Side-chain preferences of a minibinder against a Paenibacillus benzil reductase

The target is the (S)-benzoin forming benzil reductase from Paenibacillus: MKFFIVTGASKGLGEALLRRLMQPGHTLVGMARSDGEPLRAEAESKGAVLRWIRGDMNDISSLDTLMEEACAGIAGDGLETAVLINNAGMVEPIAPADVAAGAELARNLTVNLIAPVVLASAFLRLTAGWGADKRILNLSSGAGKKPYAGWSAYCASKAGLDMFTRCVGEEQQAAGTAGVRILSVAPGVVDTGMQEEIRRTDPALFQQHSRFVQLKETGALASPDETAGKLLRVLFDDRYPTGSLLDVRELG

The starting design is a minibinder of 86 residues: SRAKAVVRAMKAFLDQIEREINDEGLDLSEVDMEDYIEPFDPQMFSFLEGIKEVEDPEEAKRLYEEANEHLERFLDLMDRFEERVQ

Predicted complex (target, then binder):
Amino acid sequence: MKFFIVTGASKGLGEALLRRLMQPGHTLVGMARSDGEPLRAEAESKGAVLRWIRGDMNDISSLDTLMEEACAGIAGDGLETAVLINNAGMVEPIAPADVAAGAELARNLTVNLIAPVVLASAFLRLTAGWGADKRILNLSSGAGKKPYAGWSAYCASKAGLDMFTRCVGEEQQAAGTAGVRILSVAPGVVDTGMQEEIRRTDPALFQQHSRFVQLKETGALASPDETAGKLLRVLFDDRYPTGSLLDVRELG
Amino acid sequence: SRAKAVVRAMKAFLDQIEREINDEGLDLSEVDMEDYIEPFDPQMFSFLEGIKEVEDPEEAKRLYEEANEHLERFLDLMDRFEERVQ
């Protein structure tokens, strides 16, 4: 039996990850602020077990309890694999630092950095006695490696998450095969249906819209499903040392 | 407003990447155009979400005009980037 926890699971890349994991022998936990009810029937039809936990990554005091709930009732006997995917994230605020509200900056750092750090720490503690192959995937960004004007909180949070991944990798490497494999992976530019729908609502207001769409098409934007496939292949590719920082665009 | 903050961020980002693209001493051979699209794309969507919150029609009109100018500038910079790396 294989066990997976995915945050930010209700839409976009998180939803695509869950769908790719739906098969017999898999127990999935989706975490999101919103309801995951539509995915439950699909998981059942594909022979997977899907549990849903409504949670807010901005509520730091709840995070340990959310992980305890996610891991509850998992029998260690016959468990092959246990995975945490820290996918929840947000880009806002997009603003110069002098005009961004402090509460908005703090929320970004909480959702993108504090929450995945606390959830990863709790996952490590709760699964310490499990004999399963244990893995953590942290969704990162190129913004963690290069500054972008107007993105100070997002860049800081992803750089911090990447450093956390490296630190945990050093700690877990000493445990050899008993250690947890932790990776940070930048997913590249992902074409989400919600963003496309928003763009279709307002295209008449931007005369340069066709040029921008054409530019993105020549950039070969990946669908959430394609990106999810690459992320899962990377996560289970034992060639990457624990603590590695990777970018799906650079993988052959 | 949220939209106004995004428009200011767009300008600062475009100023940043223009400095990179115009720096004749900087080697762009390992820079991919996707490195500029990835951070610009979410700014466009954040603007489109934020503009829905602007109640003053004259302010909304000015912000749309600025955002459209920024989009045009971004596209012109991408054309210049392609010329630099050919």

The site combines loops and helices of the target. Binder helix 1 lies against the loops around target I94 and Y148. Helix 2 runs past the target's aromatic pair Y148 and W151, and helix 3 covers its nonpolar L205, F212 and L215. Target K146, R211, K216 and R249 offer positive charges to the binder's acidic side chains. All structures and binding effects described here are predicted by computation, and none is an experimental result. Each step mutates the incumbent, the best design up to that point.

The first step makes D41->E and L48->F in helix 2, and predicted affinity is essentially unchanged. The longer E41 keeps the salt bridge to target K216 and also rests against M194 and F212. F48 stays on target F206 while exchanging I198 for T201. The larger side chains bring no net benefit, so the starting design remains the incumbent.

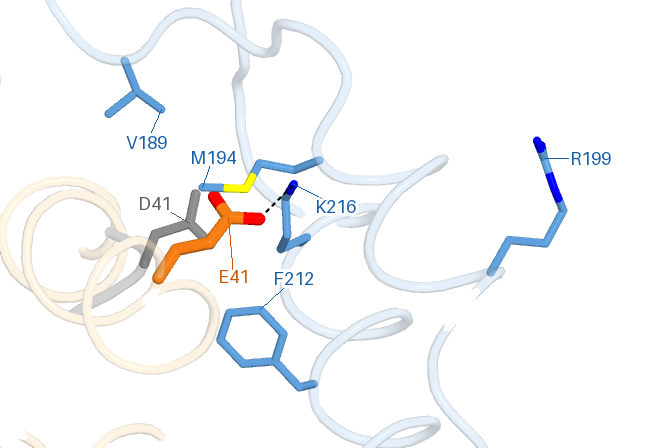
D41->E near target M194, F212 and K216, with the old side chain in gray, the new one in orange and target residues in blue. In every panel, a dashed line is a polar contact in that particular model; some don't hold up in repeat predictions, and the text doesn't count them.

With F45->E in helix 2, the design scores level with the incumbent. F45 has no consistent partner, whereas the glutamate hydrogen bonds to target T192. Elsewhere, binder M44 and L48 leave target F206, and binder D76 loses its salt bridge to R211. Gains and losses may cancel, and the mutation is not kept.

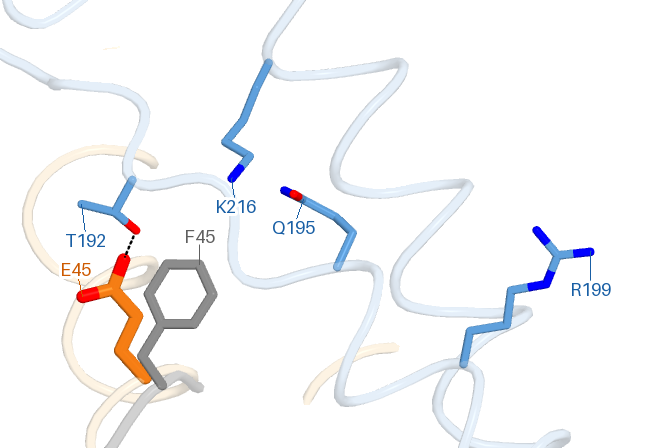
F45->E with target T192, Q195, R199 and K216.

Next come N68->D and D79->E in helix 3, which leave predicted affinity about where it is. N68 only grazes the target, while D68 hydrogen bonds to the backbone of target Q207 and Q208. E79 preserves the salt bridge to target R211. The new hydrogen bonds may only repay the cost of stripping water from a carboxylate. Neither mutation is retained.

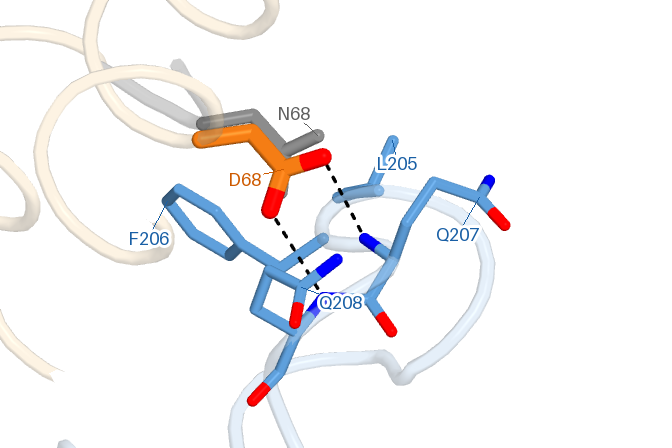
N68->D beside target residues L205 to Q208.

Pairing F13->W in helix 1 with M33->L in helix 2 gives a variant that scores alongside the incumbent. The larger ring of W13 keeps target Y148 and reaches K146, but L33 gives up the methionine's contact with target L215. Binder D35 also loses its backbone hydrogen bond to Y148. The exchange appears even, and the incumbent stands.

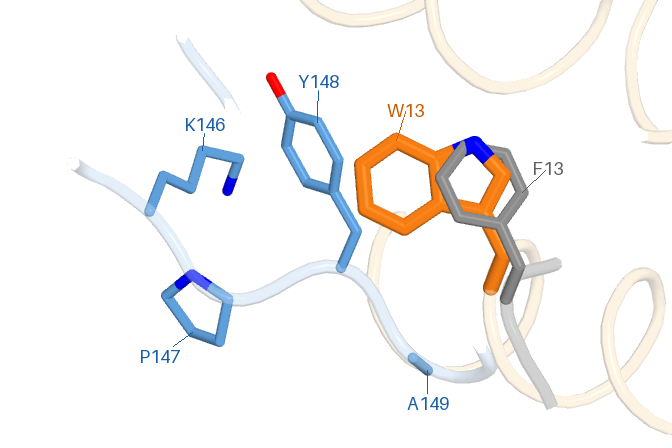
F13->W beside target residues K146 to A149.

The fifth step combines I37->V in helix 2 with Y64->I in helix 3, and predicted affinity decreases sharply. In the incumbent, I37 touches target L215 and Y64 touches target L205. Both replacements are smaller and could loosen these nonpolar contacts, but the variant cannot be placed reliably on the target, so there are no new contacts to support that reading. The pair is discarded.

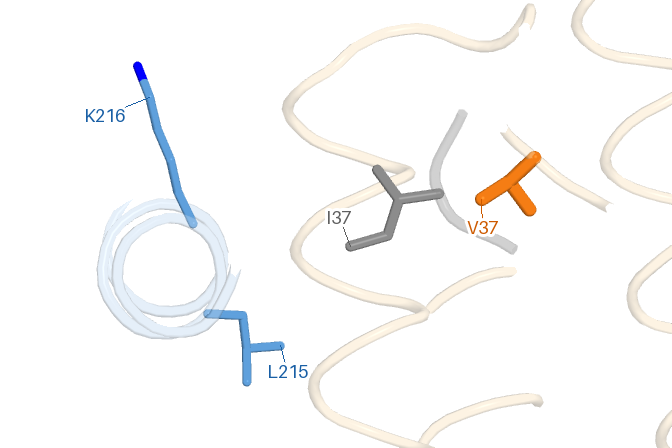
I37->V with target L215 and K216.

E34->S in helix 2 and L75->G in helix 3 together make little difference to predicted affinity. S34 hydrogen bonds to target R249, which the glutamate leans against. G75 replaces the leucine's packing against target Q208, R211 and F212 with a backbone hydrogen bond to R211. The contacts do not readily explain why losing a leucine costs so little. The incumbent is unchanged.

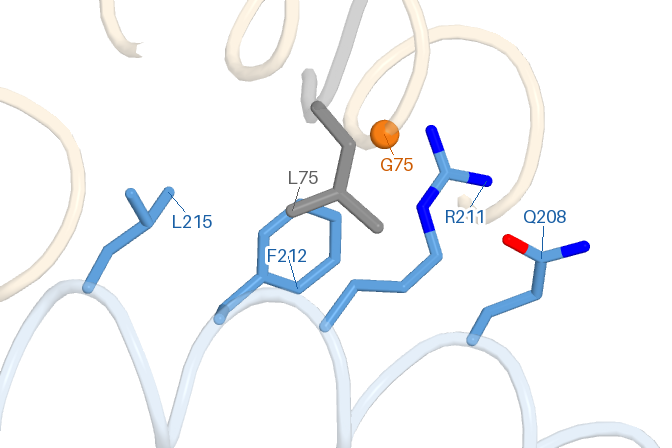
L75->G with target Q208, R211, F212 and L215.

The single mutation F13->E in helix 1 scores below the incumbent. The glutamate gains a hydrogen bond to the backbone of target A149 but abandons Y148, and binder A9 and Q43 both lose target I94. Since tryptophan keeps the Y148 contact in a neutral pair, this position seems to prefer an aromatic ring to a charge. F13 stays.

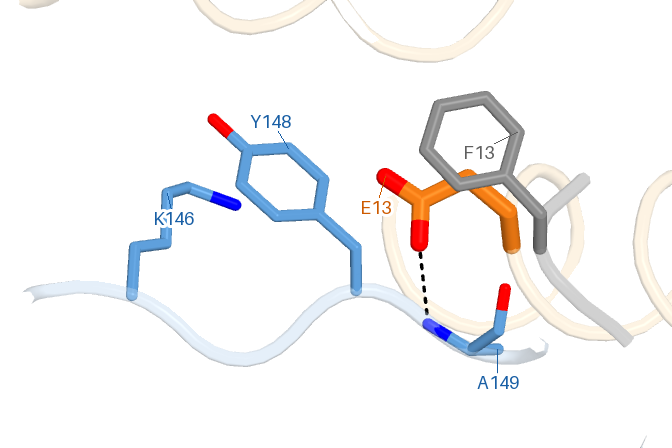
F13->E with target K146, Y148 and A149.

In the eighth step, P39->L in helix 2 increases predicted affinity. Leucine retains the proline's contacts with target Y148 and W151 and extends to A143. Binder D32 and E34 gain salt bridges to target R249, although M33 and I37 lose target L215. Leucine probably fills the space beside the two rings better, and it restores a backbone amide hydrogen that may steady the helix. This variant becomes the incumbent.

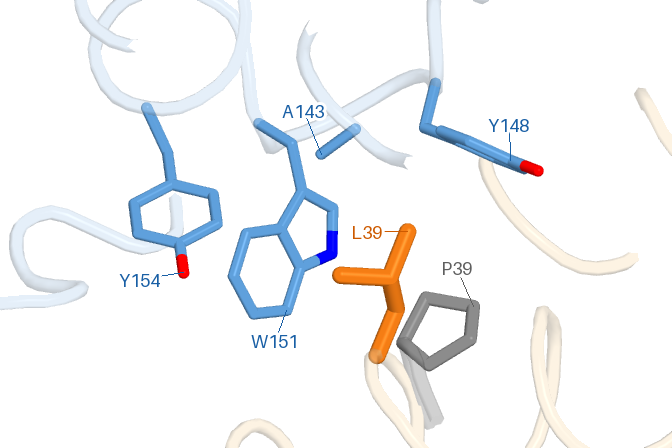
P39->L among target A143, Y148, W151 and Y154.

A9->M in helix 1, made together with E72->H in helix 3, scores far below the new incumbent. M9 adds target P96 and G150 to the alanine's partners, I94 and A95, and H72 adds a hydrogen bond to target Q208. These gains do not explain the result. Methionine may be too bulky where helix 1 approaches the loops, but its effect is not isolated. Both mutations are dropped.

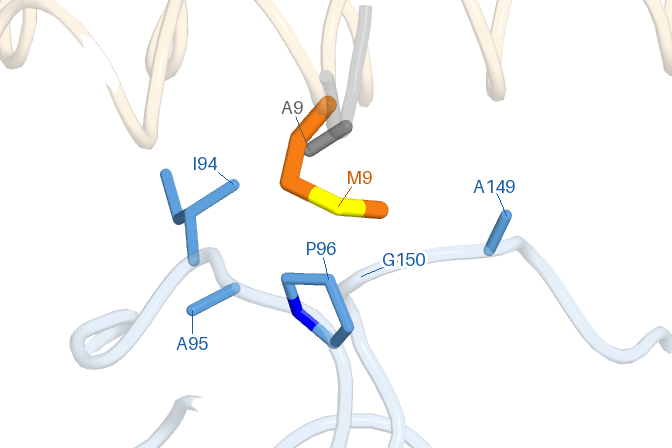
A9->M with target I94, A95, P96 and G150.

When R8->L in helix 1 accompanies V31->Y in helix 2, predicted affinity increases. L8 gives up the arginine's salt bridge to target D98, keeps P96 and adds V99, a nonpolar pair that plausibly suits leucine. Y31 lies against target K146, whereas valine has no regular contact. Binder M33 and I37 also regain target L215. Either mutation could be responsible, and both are carried forward.

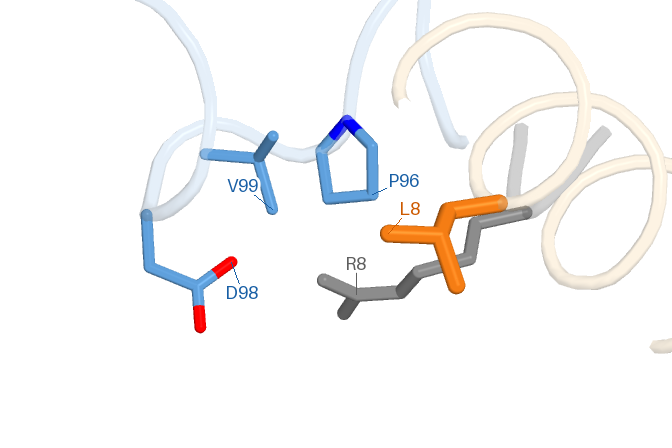
R8->L with target P96, D98 and V99.

The eleventh step places Q16->A and E20->W in helix 1, with a large decrease in predicted affinity. In the incumbent, Q16 hydrogen bonds to the backbone of target P147 and A149, and E20 forms a salt bridge with target K146. Neither new side chain can reproduce those interactions, and no dependable binding arrangement emerges for the variant. One or both polar contacts may hold helix 1 in position, and the incumbent keeps them.

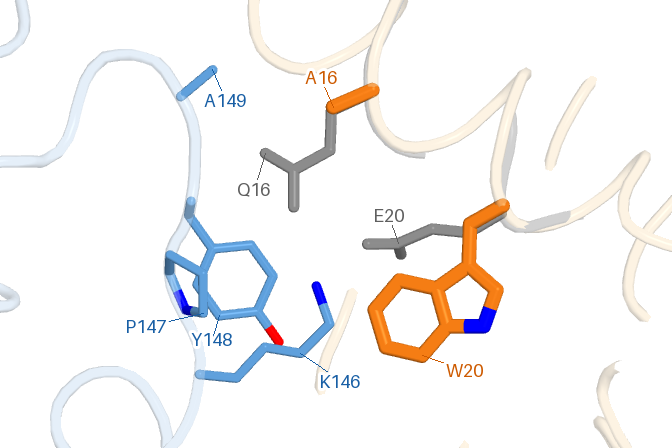
Q16->A and E20->W, superimposed on the earlier design's pose, beside target residues K146 to A149.

A variant carrying A9->M in helix 1 and Y64->H in helix 3 scores far below the incumbent. M9 again reaches target P96 and G150, while H64 only brushes the tyrosine's partner, target L205. Binder L8 loses P96, and Q43 loses target W151. Each position has now changed in two strongly unfavorable pairs, which casts suspicion on both without separating their effects. A9 and Y64 remain.

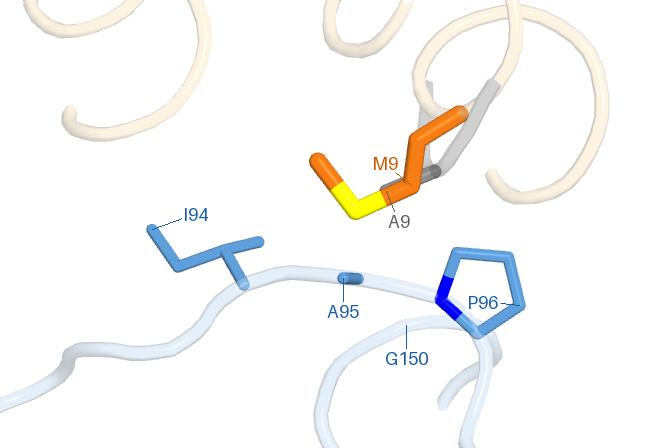
A9->M beside target residues I94 to P96 and G150.

The adjacent helix 2 mutations M44->F and F45->R have no appreciable effect on predicted affinity. M44 has no stable contact in this incumbent, and F44 reaches target I198 and L205. F45 by now rests on target M194 and E197, but arginine keeps only M194 and forms no salt bridge with E197. One change may offset the other, and neither is adopted.

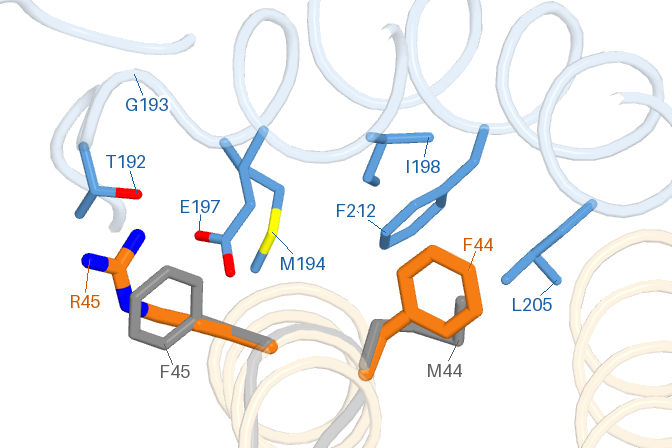
M44->F and F45->R with target M194, E197, I198 and L205.

Y31->G and P42->M, also in helix 2, yield a design that scores above the incumbent. G31 loses the tyrosine's contact with target K146, which now forms a salt bridge with binder D32. M42 has the same partners as the proline, target V91 and W151, and binder F13 gains W151. A flexible methionine may fit this nonpolar surface better, or removing proline may favor the helix, though glycine could also contribute. Both mutations enter the incumbent.

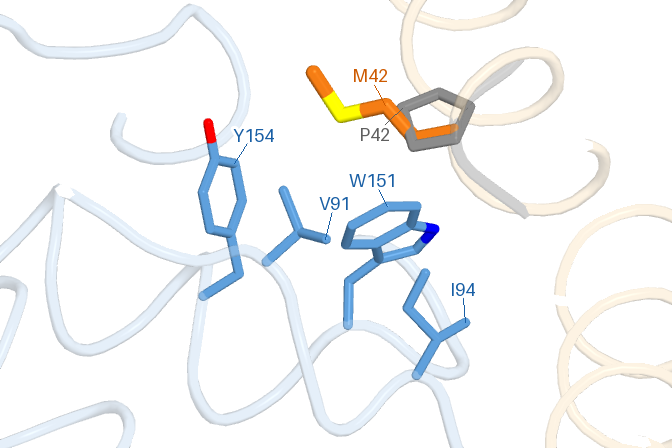
P42->M among target V91, I94, W151 and Y154.

Combining F45->E with L48->M in helix 2 holds predicted affinity roughly steady. E45 again hydrogen bonds to target T192, keeping M194 but losing E197. M48 touches target I198 and T201 just as leucine does. Both positions appear tolerant, and the pair is set aside.

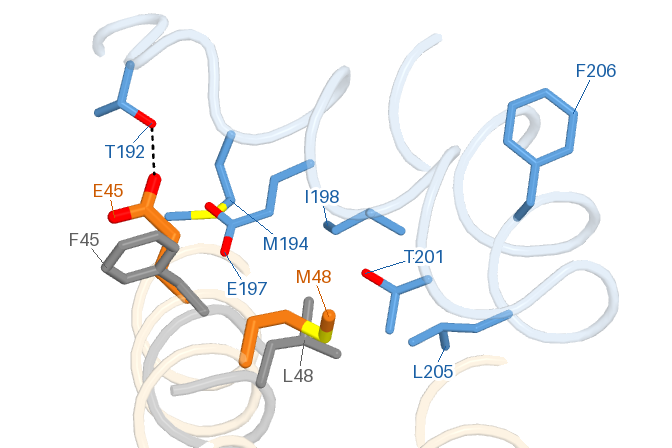
F45->E and L48->M with target T192, M194, I198 and T201.

With L39->Y in helix 2, predicted affinity decreases. Tyrosine keeps target Y148 and W151 and adds hydrogen bonds to S141 and the backbone of A143. However, binder F13, D32 and E34 lose contacts with target W151, K146 and R249, respectively. The bulkier ring may displace its neighbors or bury its hydroxyl at a net cost. Leucine, which outscores both proline and tyrosine here, is retained.

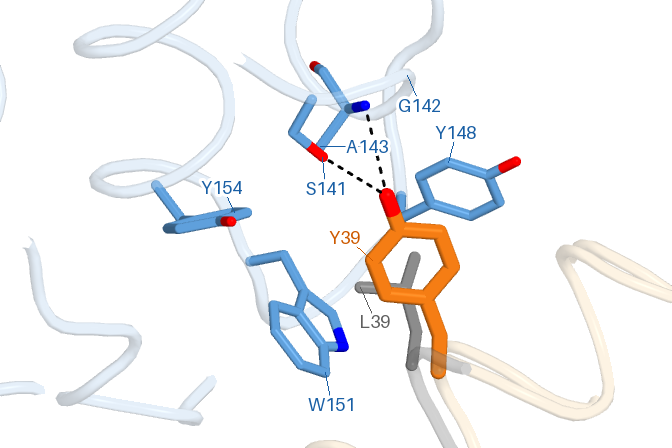
L39->Y among target S141, A143, Y148 and W151.

The best design overall scores far above the start and has a confidently predicted interface. It carries R8->L, V31->G (by way of tyrosine), P39->L and P42->M.

Its sequence is: SRAKAVVLAMKAFLDQIEREINDEGLDLSEGDMEDYIELFDMQMFSFLEGIKEVEDPEEAKRLYEEANEHLERFLDLMDRFEERVQ

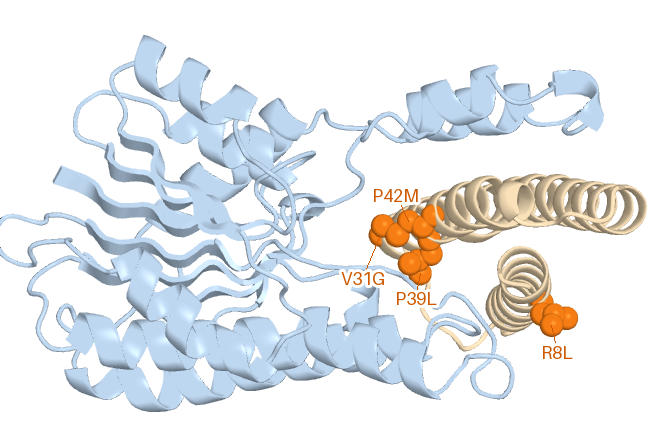
The final complex, with the target in pale blue, the binder in pale orange and the side chains that differ from the start as orange spheres.

The predictions favor a binder that covers target Y148 and W151 with nonpolar side chains of suitable size. The clearest evidence, from single mutations, supports leucine at binder position 39 and an aromatic ring at 13. Paired mutations support methionine at 42 with glycine at 31, and leucine at 8 against target P96 and V99. They also argue for keeping a small A9, the polar Q16 and E20, and I37 and Y64 against target L215 and L205. Acidic binder residues pair with target K146, R211, K216 and R249, while binder positions 41, 44, 45 and 48 accept the alternatives tried.

The predictions disfavor proline or tyrosine at 39 and glutamate at 13. Less certainly, they disfavor extra bulk at 9, smaller side chains at 37 and 64, and removal of the polar pair at 16 and 20. Added hydrogen bonds alone do not reliably increase predicted affinity, which seems to depend more on a close nonpolar fit beside the target's aromatic pair.